A nanobody against an archaeal single-stranded DNA binding protein

The target is an Ssb-like OB fold protein from a Candidatus Heimdallarchaeota archaeon: MKIENLQPEANFDELKVRVVSKDGPREVQSRDRTLYVWDVLVVDETGSTVLTLWGRDAAEEYKIGQVISIQNGWCKMFRDKKQISLGKVGKIFPADDDPNIPTKVPE

The starting binder is a nanobody: QVQLQESGGGLVQPGGSLRLSCAASGRTSNVIAMSWFRQAPGKEREFVAVAYISNGSTFYADSVQGRFTVSRDDAKNTVYLQMNSLKPEDTAVYYCAIRLFLGPGYYEGYWGQGTQVTVSA

Computed backbone of the complex, before any changes:
């Protein structure tokens, strides 16, 4: 599975990607609660997407340049672009470095 | 918890039209997206179209853009797929799917049984 193969409104089994940047945490008001969200830009050899992580410290363990495996995630449309999240059951694992995965957003 | 029933499939000539329906029943108050997928013989299931409930946004696979239109009947909890200018490559089982909102970052999806669409010269 590569970023270009993501289908909106569907689960994906695994994406192996590199963290390019982390933006957050930002506050989001949901009903009577304050929640925190991170927008993590990730890439593979086919493209880039935004991984949404929820929680004040949710992105702290992932370093810029790190290769990670996102398993059992979810893809949706947001502002005319595909975006991913962990959904109900998704998990992130560290992965070995992979020199075929770029360090910045492909053109 | 939610049940989906597709209907409206059938046999049609190239260039023809069909309208698929998907009725949702059960706990539908948390539905945030209703979508269509299809699976041709020997291929993986692929995305066709989605309608988002809150803002009415729609998105289409490139292969159907301009030919298919997704819409919803609020009164009936039903989503439709109007398929025009049908081609043999549109032959597939078409599945309705929904996504429930369970909380920020938490979603649950449900699939229908499918309805066959056959486009044959």
């Amino acid at each position: 599975m590569k970023i270009e193969n993501l289908q909106p409104e569907a689960n994906f089994d695994e994406l192996k990607v590199r963290v390019v940047s982390k933006d957050g945490p930002r506050e989001v008001q949901s009903r009577d609660r304050t929640l925190y969200v991170w927008d993590v830009l990730v890439v593979d050899e086919t493209g880039s997407t935004v991984l949404t992580l929820w929680g004040r410290d949710a992105a702290e363990e992932y370093k810029i340049g790190q290769v990670i495996s996102i398993q059992n995630g979810w893809c949706k449309m947001f502002r005319d672009k595909k975006q991913i999240s962990l959904g109900k059951v998704g998990k992130i694992f560290p992965a070995d470095d992979d020199p075929n995965i770029p360090t910045k957003v492909p053109e | 918890q939610v049940q989906l029933q597709e209907s409206g499939g059938g046999l049609v000539q190239p260039g023809g039209s069909l309208r698929l329906s998907c009725a949702a029943s059960g706990r539908t108050s948390n539905v945030i997206a209703m979508s269509w997928f299809r699976q041709a013989p020997g291929k993986e299931r692929e995305f066709v179209a989605v309608a988002y409930i809150s803002n009415g946004s729609t998105f289409y696979a490139d292969s159907v853009q301009g030919r298919f239109t997704v819409s919803r009947d609020d009164a009936k909890n039903t989503v439709y797929l109007q398929m025009n200018s049908l081609k043999p490559e549109d032959t597939a089982v078409y599945y309705c799917a929904i996504r429930l909102f369970l909380g920020p970052g938490y979603y649950e999806g449900y699939w229908g049984q499918g309805t066959q669409v056959t486009v044959s010269a």

We number each chain sequentially, without an antibody numbering scheme. The site on the target includes Glu9, Leu35, Trp54, Trp74, Lys76 and Met77 in strands, and Gln7, Pro8, Asp80, Gly87 and Lys88 in loops. The binder's framework meets the stretch around Glu9, its CDR2 lies against Glu9, Met77 and Asp80, and its CDR3 reaches the two tryptophans and Lys88. Every structure and binding outcome here is a computer prediction, not a measurement.

We begin with A33K/F59W/R99P, which ranks worse than the starting design. The binder's Ala33 grazes target Glu9, Phe59 rests on target Met77 and Asp80, and Arg99 forms a salt bridge with Glu9. Proline cannot make that bridge and may distort CDR3, but the variant has no reliable pose, so the cause stays open.

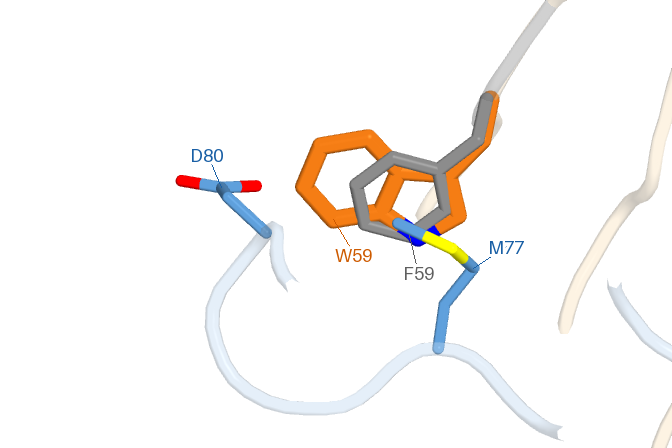
F59W laid onto the earlier pose near Met77 and Asp80, with the old side chain gray, the new one orange and target residues blue. The close-ups each come from a single predicted structure, whose polar contacts are dashed; the discussion ignores those that don't recur across predictions.

S35D/G105D/Y106H is predicted to impair binding. In the template, our best design so far, Ser35 sits near target Glu9, Gly105 makes a backbone hydrogen bond with target Gly87, and Tyr106 leans on target Lys88. No dependable pose emerges, though an aspartate beside Glu9 could well be repelled.

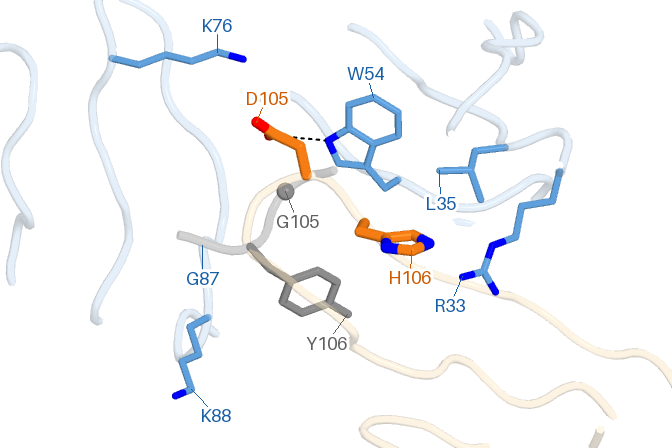
G105D/Y106H with target residues including Trp54, Gly87 and Lys88.

Y52G/Y106F/Y107S also ranks worse. The binder's Tyr52 hydrogen-bonds to target Glu9 and the backbone of Met77, and packs against both. Glycine can replace none of that side-chain work. The variant's placement is uncertain, however, and the two CDR3 substitutions may contribute.

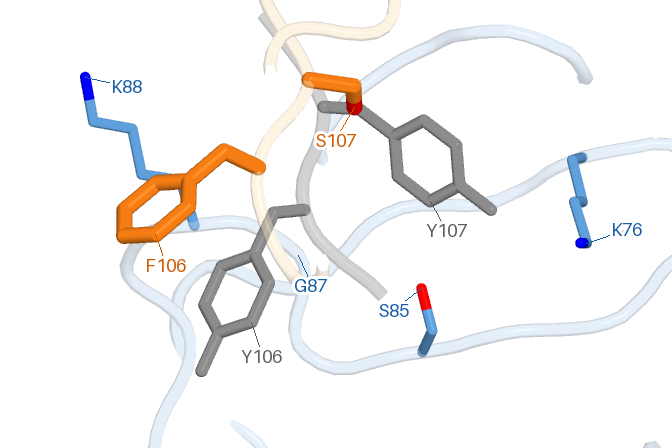
Y107S/Y106F laid onto the earlier pose near target Lys76, Ser85, Gly87 and Lys88.

S35Y/Y52M/G105Y is predicted to be deleterious. Methionine lacks the hydrogen-bonding hydroxyl of the binder's Tyr52, while two small residues become bulky rings. Lost bonds and crowding are both plausible, and without a credible pose we cannot separate them.

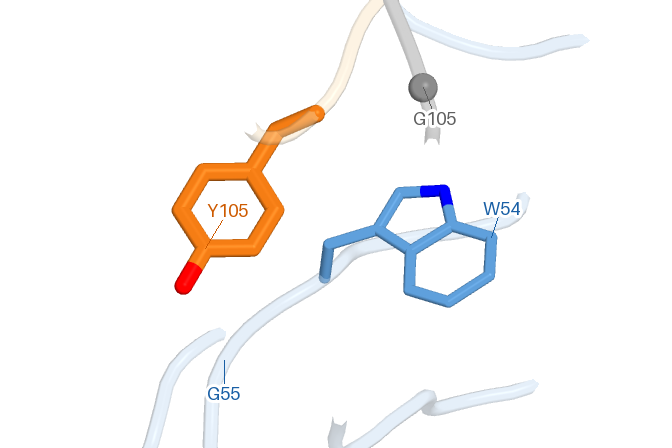
G105Y with target Trp54 and Gly55.

I32D/A33S/F101L ranks better and becomes the template. In CDR1, Ile32 had no lasting contact, whereas Asp32 forms a salt bridge with target Lys76, despite lying near the like-charged Glu9. Ser33 hydrogen-bonds to that glutamate, which alanine only brushed. Position 101 stays off the target.

Nearby, the binder's Tyr52 and Tyr107 now pack against Lys76, and Arg99 trades its salt bridge and packing with Glu9 for a hydrogen bond to that residue's backbone. The new polar pairings probably help, although no substitution is tested alone.

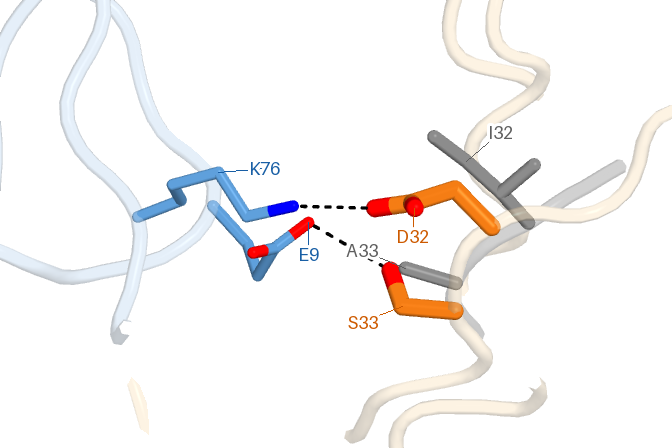
I32D/A33S with target Glu9 and Lys76.

N55T, in CDR2, is predicted to improve binding, and we carry it forward. Neither asparagine nor threonine holds a contact with the target, so the contacts do not explain the gain.

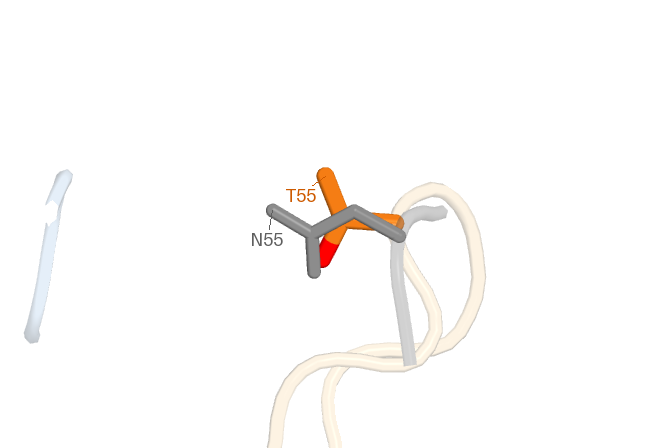
N55T, with no target residue close enough to be drawn.

D32E/R99M/G105F ranks worse than this template. The longer Glu32 loses the salt bridge to target Lys76. Met99 packs against target Glu9 and Trp74 but lacks arginine's hydrogen bond. Phe105 reaches target Leu35 and Trp54, apparently displacing the binder's Pro104, and Tyr107 comes off Lys76. The new hydrophobic contacts seem a poor trade for these losses.

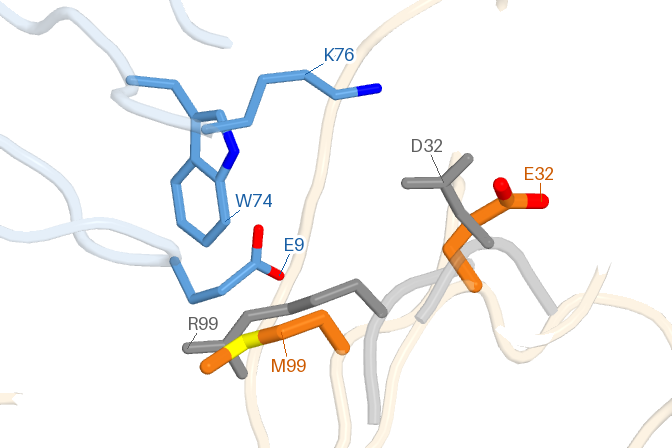
R99M/D32E with target Glu9, Trp74 and Lys76.

For F59W/Y106F/Y107A, the prediction is impaired binding. Trp59 keeps the packing on target Met77 and Asp80, and Phe106 touches Gly87 as well as Lys88. The visible loss is at binder position 107. The template's tyrosine lies against target Trp74 and Lys76 and hydrogen-bonds to the lysine, while alanine retains only Trp74.

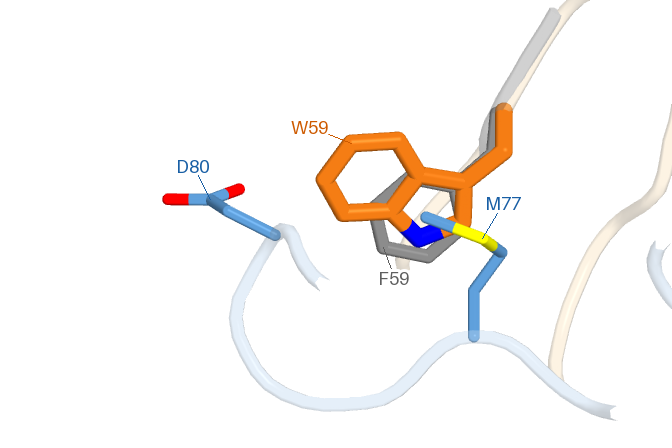
F59W with target Met77 and Asp80.

P104Q/Y106F/Y107K is predicted to be deleterious. Gln104 gives up proline's packing on target Leu35 and Trp54, a nonpolar patch well suited to a small ring. Phe106 again adds Gly87. Lys107 still touches target Trp74 but puts a positive charge beside Lys76, whose salt bridge with the binder's Asp32 disappears. Either patch could account for the decline.

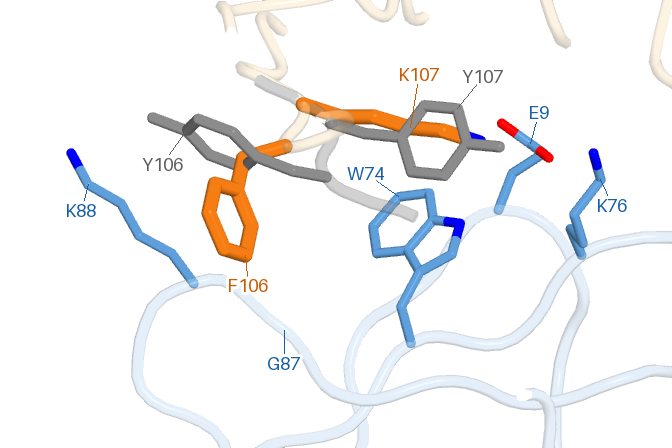
Y107K/Y106F with target residues including Trp74, Lys76 and Lys88.

N30G is predicted to be neutral, and the template stays. The binder's Asn30 only skims target Arg31 and glycine makes no lasting contact, so this CDR1 side chain seems to contribute little.

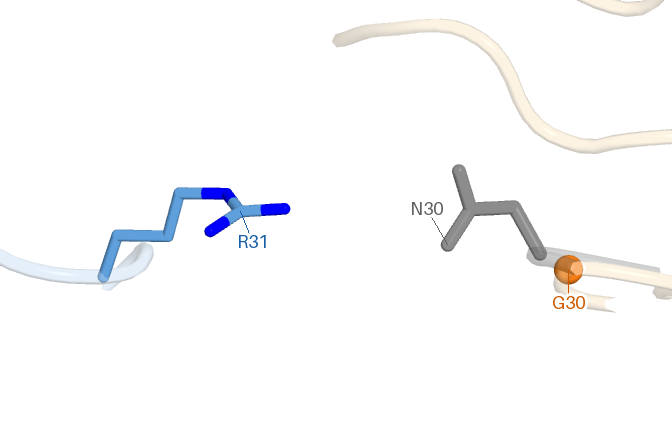
N30G with target Arg31.

G109T ranks far worse. The binder's Gly109 has no stable contact with the target, yet with threonine there the complex has no reliable pose. Contacts offer no explanation. Perhaps CDR3 needs a backbone shape here that glycine adopts easily and a branched residue resists.

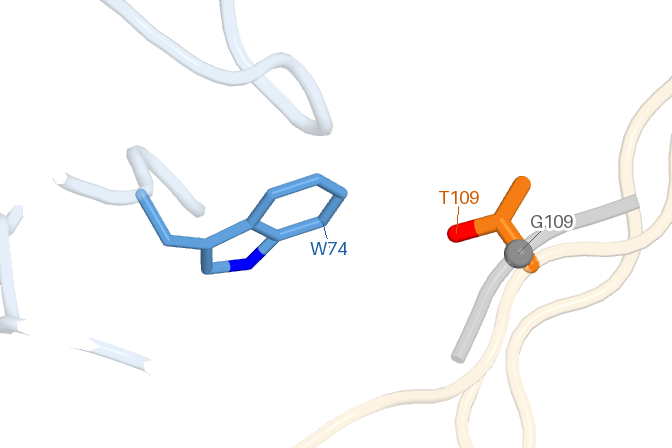
G109T with target Trp74.

S33D/V50L/G105A is predicted to impair binding severely. In the template, Ser33 hydrogen-bonds to target Glu9, Val50 packs against it, and Gly105 lies lightly by target Trp54, Ser85 and Gly87. Aspartate would put acid against acid, and the other two substitutions add bulk. With no trustworthy pose, these remain hypotheses.

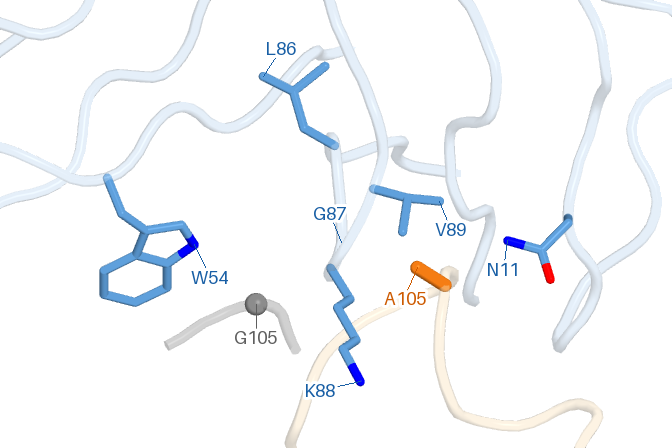
G105A laid onto the earlier pose near target residues including Trp54, Gly87 and Lys88.

S29F/F59Y/Y106L is predicted to be beneficial and gives us a new template. Tyr59 keeps phenylalanine's packing on target Met77 and Asp80, and with its added hydroxyl it hydrogen-bonds to both the side chain and backbone of Asp80. Leu106 covers target Gly87 as well as Lys88, and position 29 stays out of contact. The new bonds are an appealing explanation, but the three substitutions share the result.

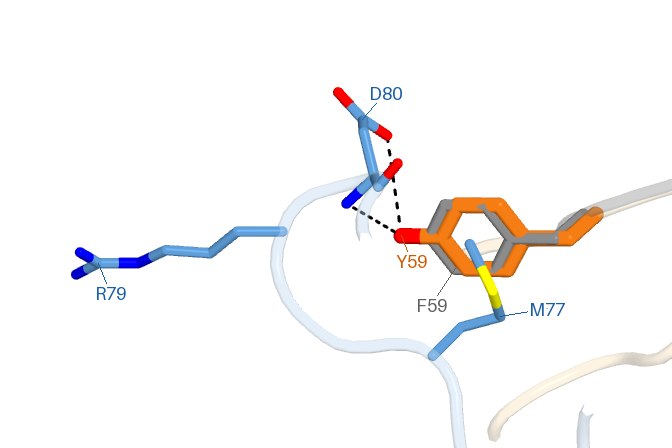
F59Y with target Met77, Arg79 and Asp80.

Y59F/L106Y/G109T ranks far worse, with no settled pose. Two substitutions undo the recent gains in contact with target Asp80 and Gly87, but they restore residues that earlier templates tolerated. Thr109, already very damaging alone, is the likeliest main cause.

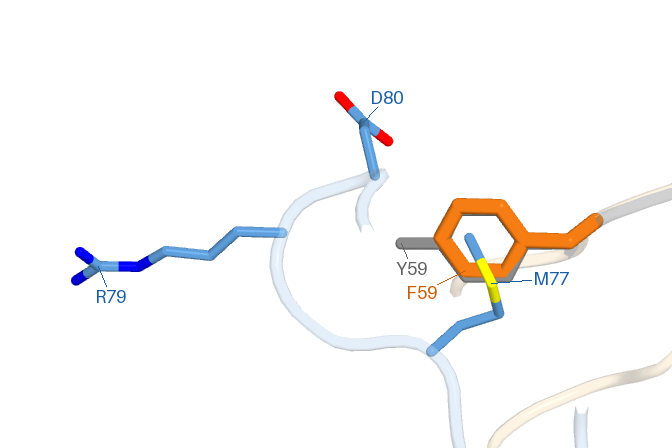
Y59F laid onto the earlier pose near target Met77, Arg79 and Asp80.

Y107G is predicted to impair binding. Removing the ring removes its packing on target Trp74 and Lys76 and its hydrogen bond to the lysine. The binder's Tyr59 and Arg99 also each lose a hydrogen bond, and new contacts from Ser35 to target Glu9 and Arg45 to target Gln7 do not compensate. This single substitution suggests that Tyr107 helps position the wider interface.

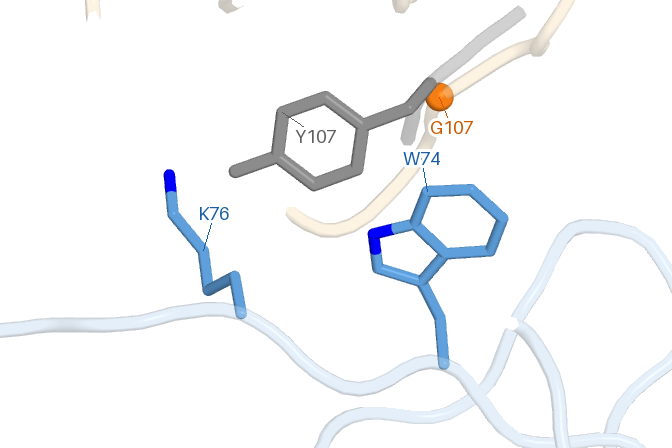
Y107G with target Trp74 and Lys76.

With Y59N/L102M/G105E, the ranking is far worse and the placement unreliable. Asparagine lacks the ring and reach that Tyr59 brings to target Met77 and Asp80, while Leu102 had only brushed target Lys88. Glu105 may crowd the surface near target Trp54. Like every earlier replacement of Gly105, it comes with other substitutions, so blame is uncertain.

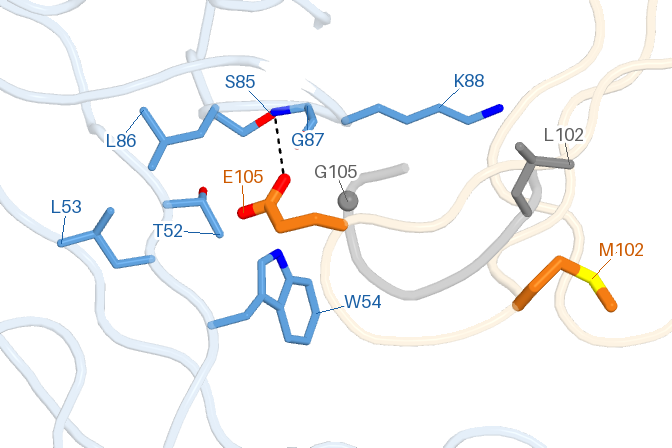
G105E/L102M with target residues including Trp54, Ser85, Gly87 and Lys88.

D32I/S57R/Y59F is predicted to be strongly deleterious. It removes the groups that bond to target Lys76 and Asp80, and adds a long, charged side chain where the binder's Ser57 had no contact. Losing both polar anchors could explain the result, but no convincing pose is available to rule out the arginine.

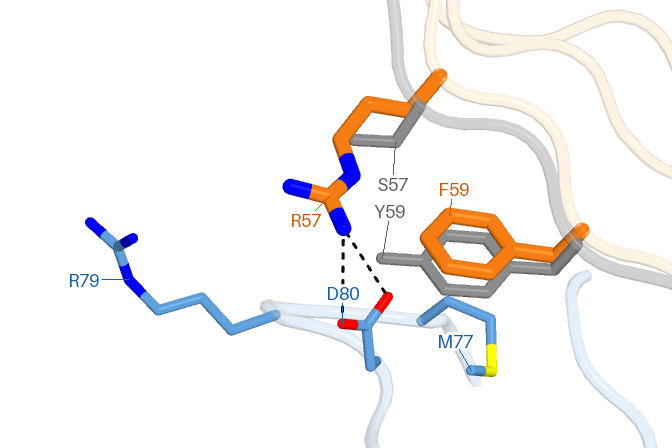
Y59F/S57R with target Met77, Arg79 and Asp80.

Y59P ranks worse. Proline still touches target Met77 but loses the packing and hydrogen bonds with Asp80, and a new backbone bond from the binder's Arg45 to target Gln7 does not make up for them. This supports a role for the Asp80 contacts, although proline may also disturb the binder's backbone.

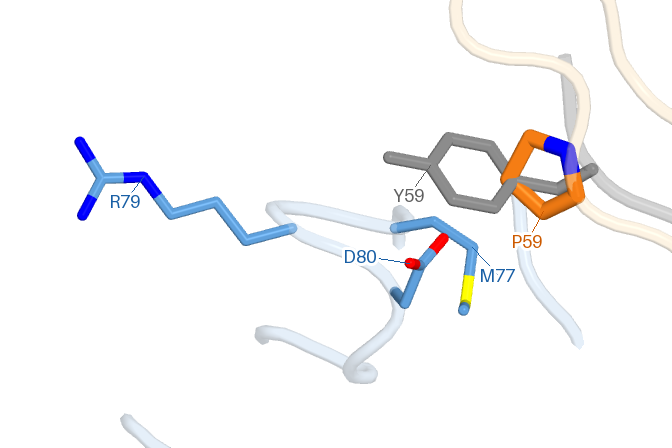
Y59P with target Met77, Arg79 and Asp80.

The best design therefore carries S29F/I32D/A33S/N55T/F59Y/F101L/Y106L. It ranks far better than the start, with moderate confidence in its predicted interface: QVQLQESGGGLVQPGGSLRLSCAASGRTFNVDSMSWFRQAPGKEREFVAVAYISTGSTYYADSVQGRFTVSRDDAKNTVYLQMNSLKPEDTAVYYCAIRLLLGPGLYEGYWGQGTQVTVSA

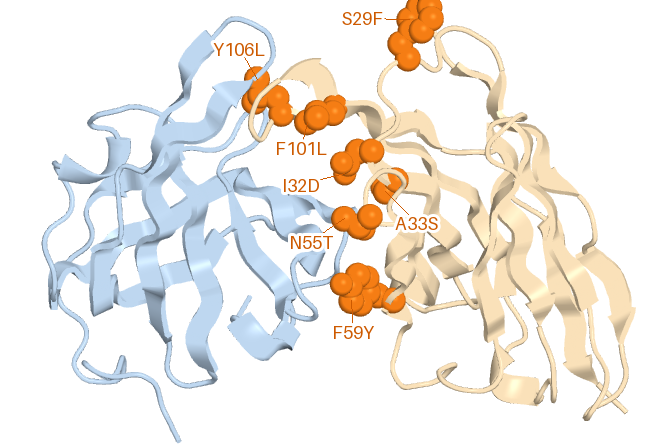
The final complex, with the target pale blue, the binder pale orange and side chains that differ from the start as orange spheres.

So what does this target want? The predictions favor neutral hydrogen-bond donors around its Glu9, supplied by the binder's Ser33 and Tyr52, with Phe37 and Val50 packing alongside and Arg99 bonding to its backbone. Next door, the binder's Phe47 holds target Gln7 and Pro8. For target Lys76, they favor a short acid at binder position 32 and a tyrosine at 107, whose ring also covers Trp74. A tyrosine at 59 suits target Met77 and Asp80 by combining packing with hydrogen bonds. In CDR3, Pro104 fits target Leu35 and Trp54, and Leu106 fits Gly87 and Lys88. Threonine is preferred to asparagine at 55, for reasons unknown.

The predictions argue most directly against threonine in place of Gly109, glycine at 107 and proline at 59. More tentatively, since these substitutions came in groups, they advise against replacing Tyr52 or Gly105, adding an acid at 33 or 35 beside target Glu9, or placing a positive charge beside target Lys76.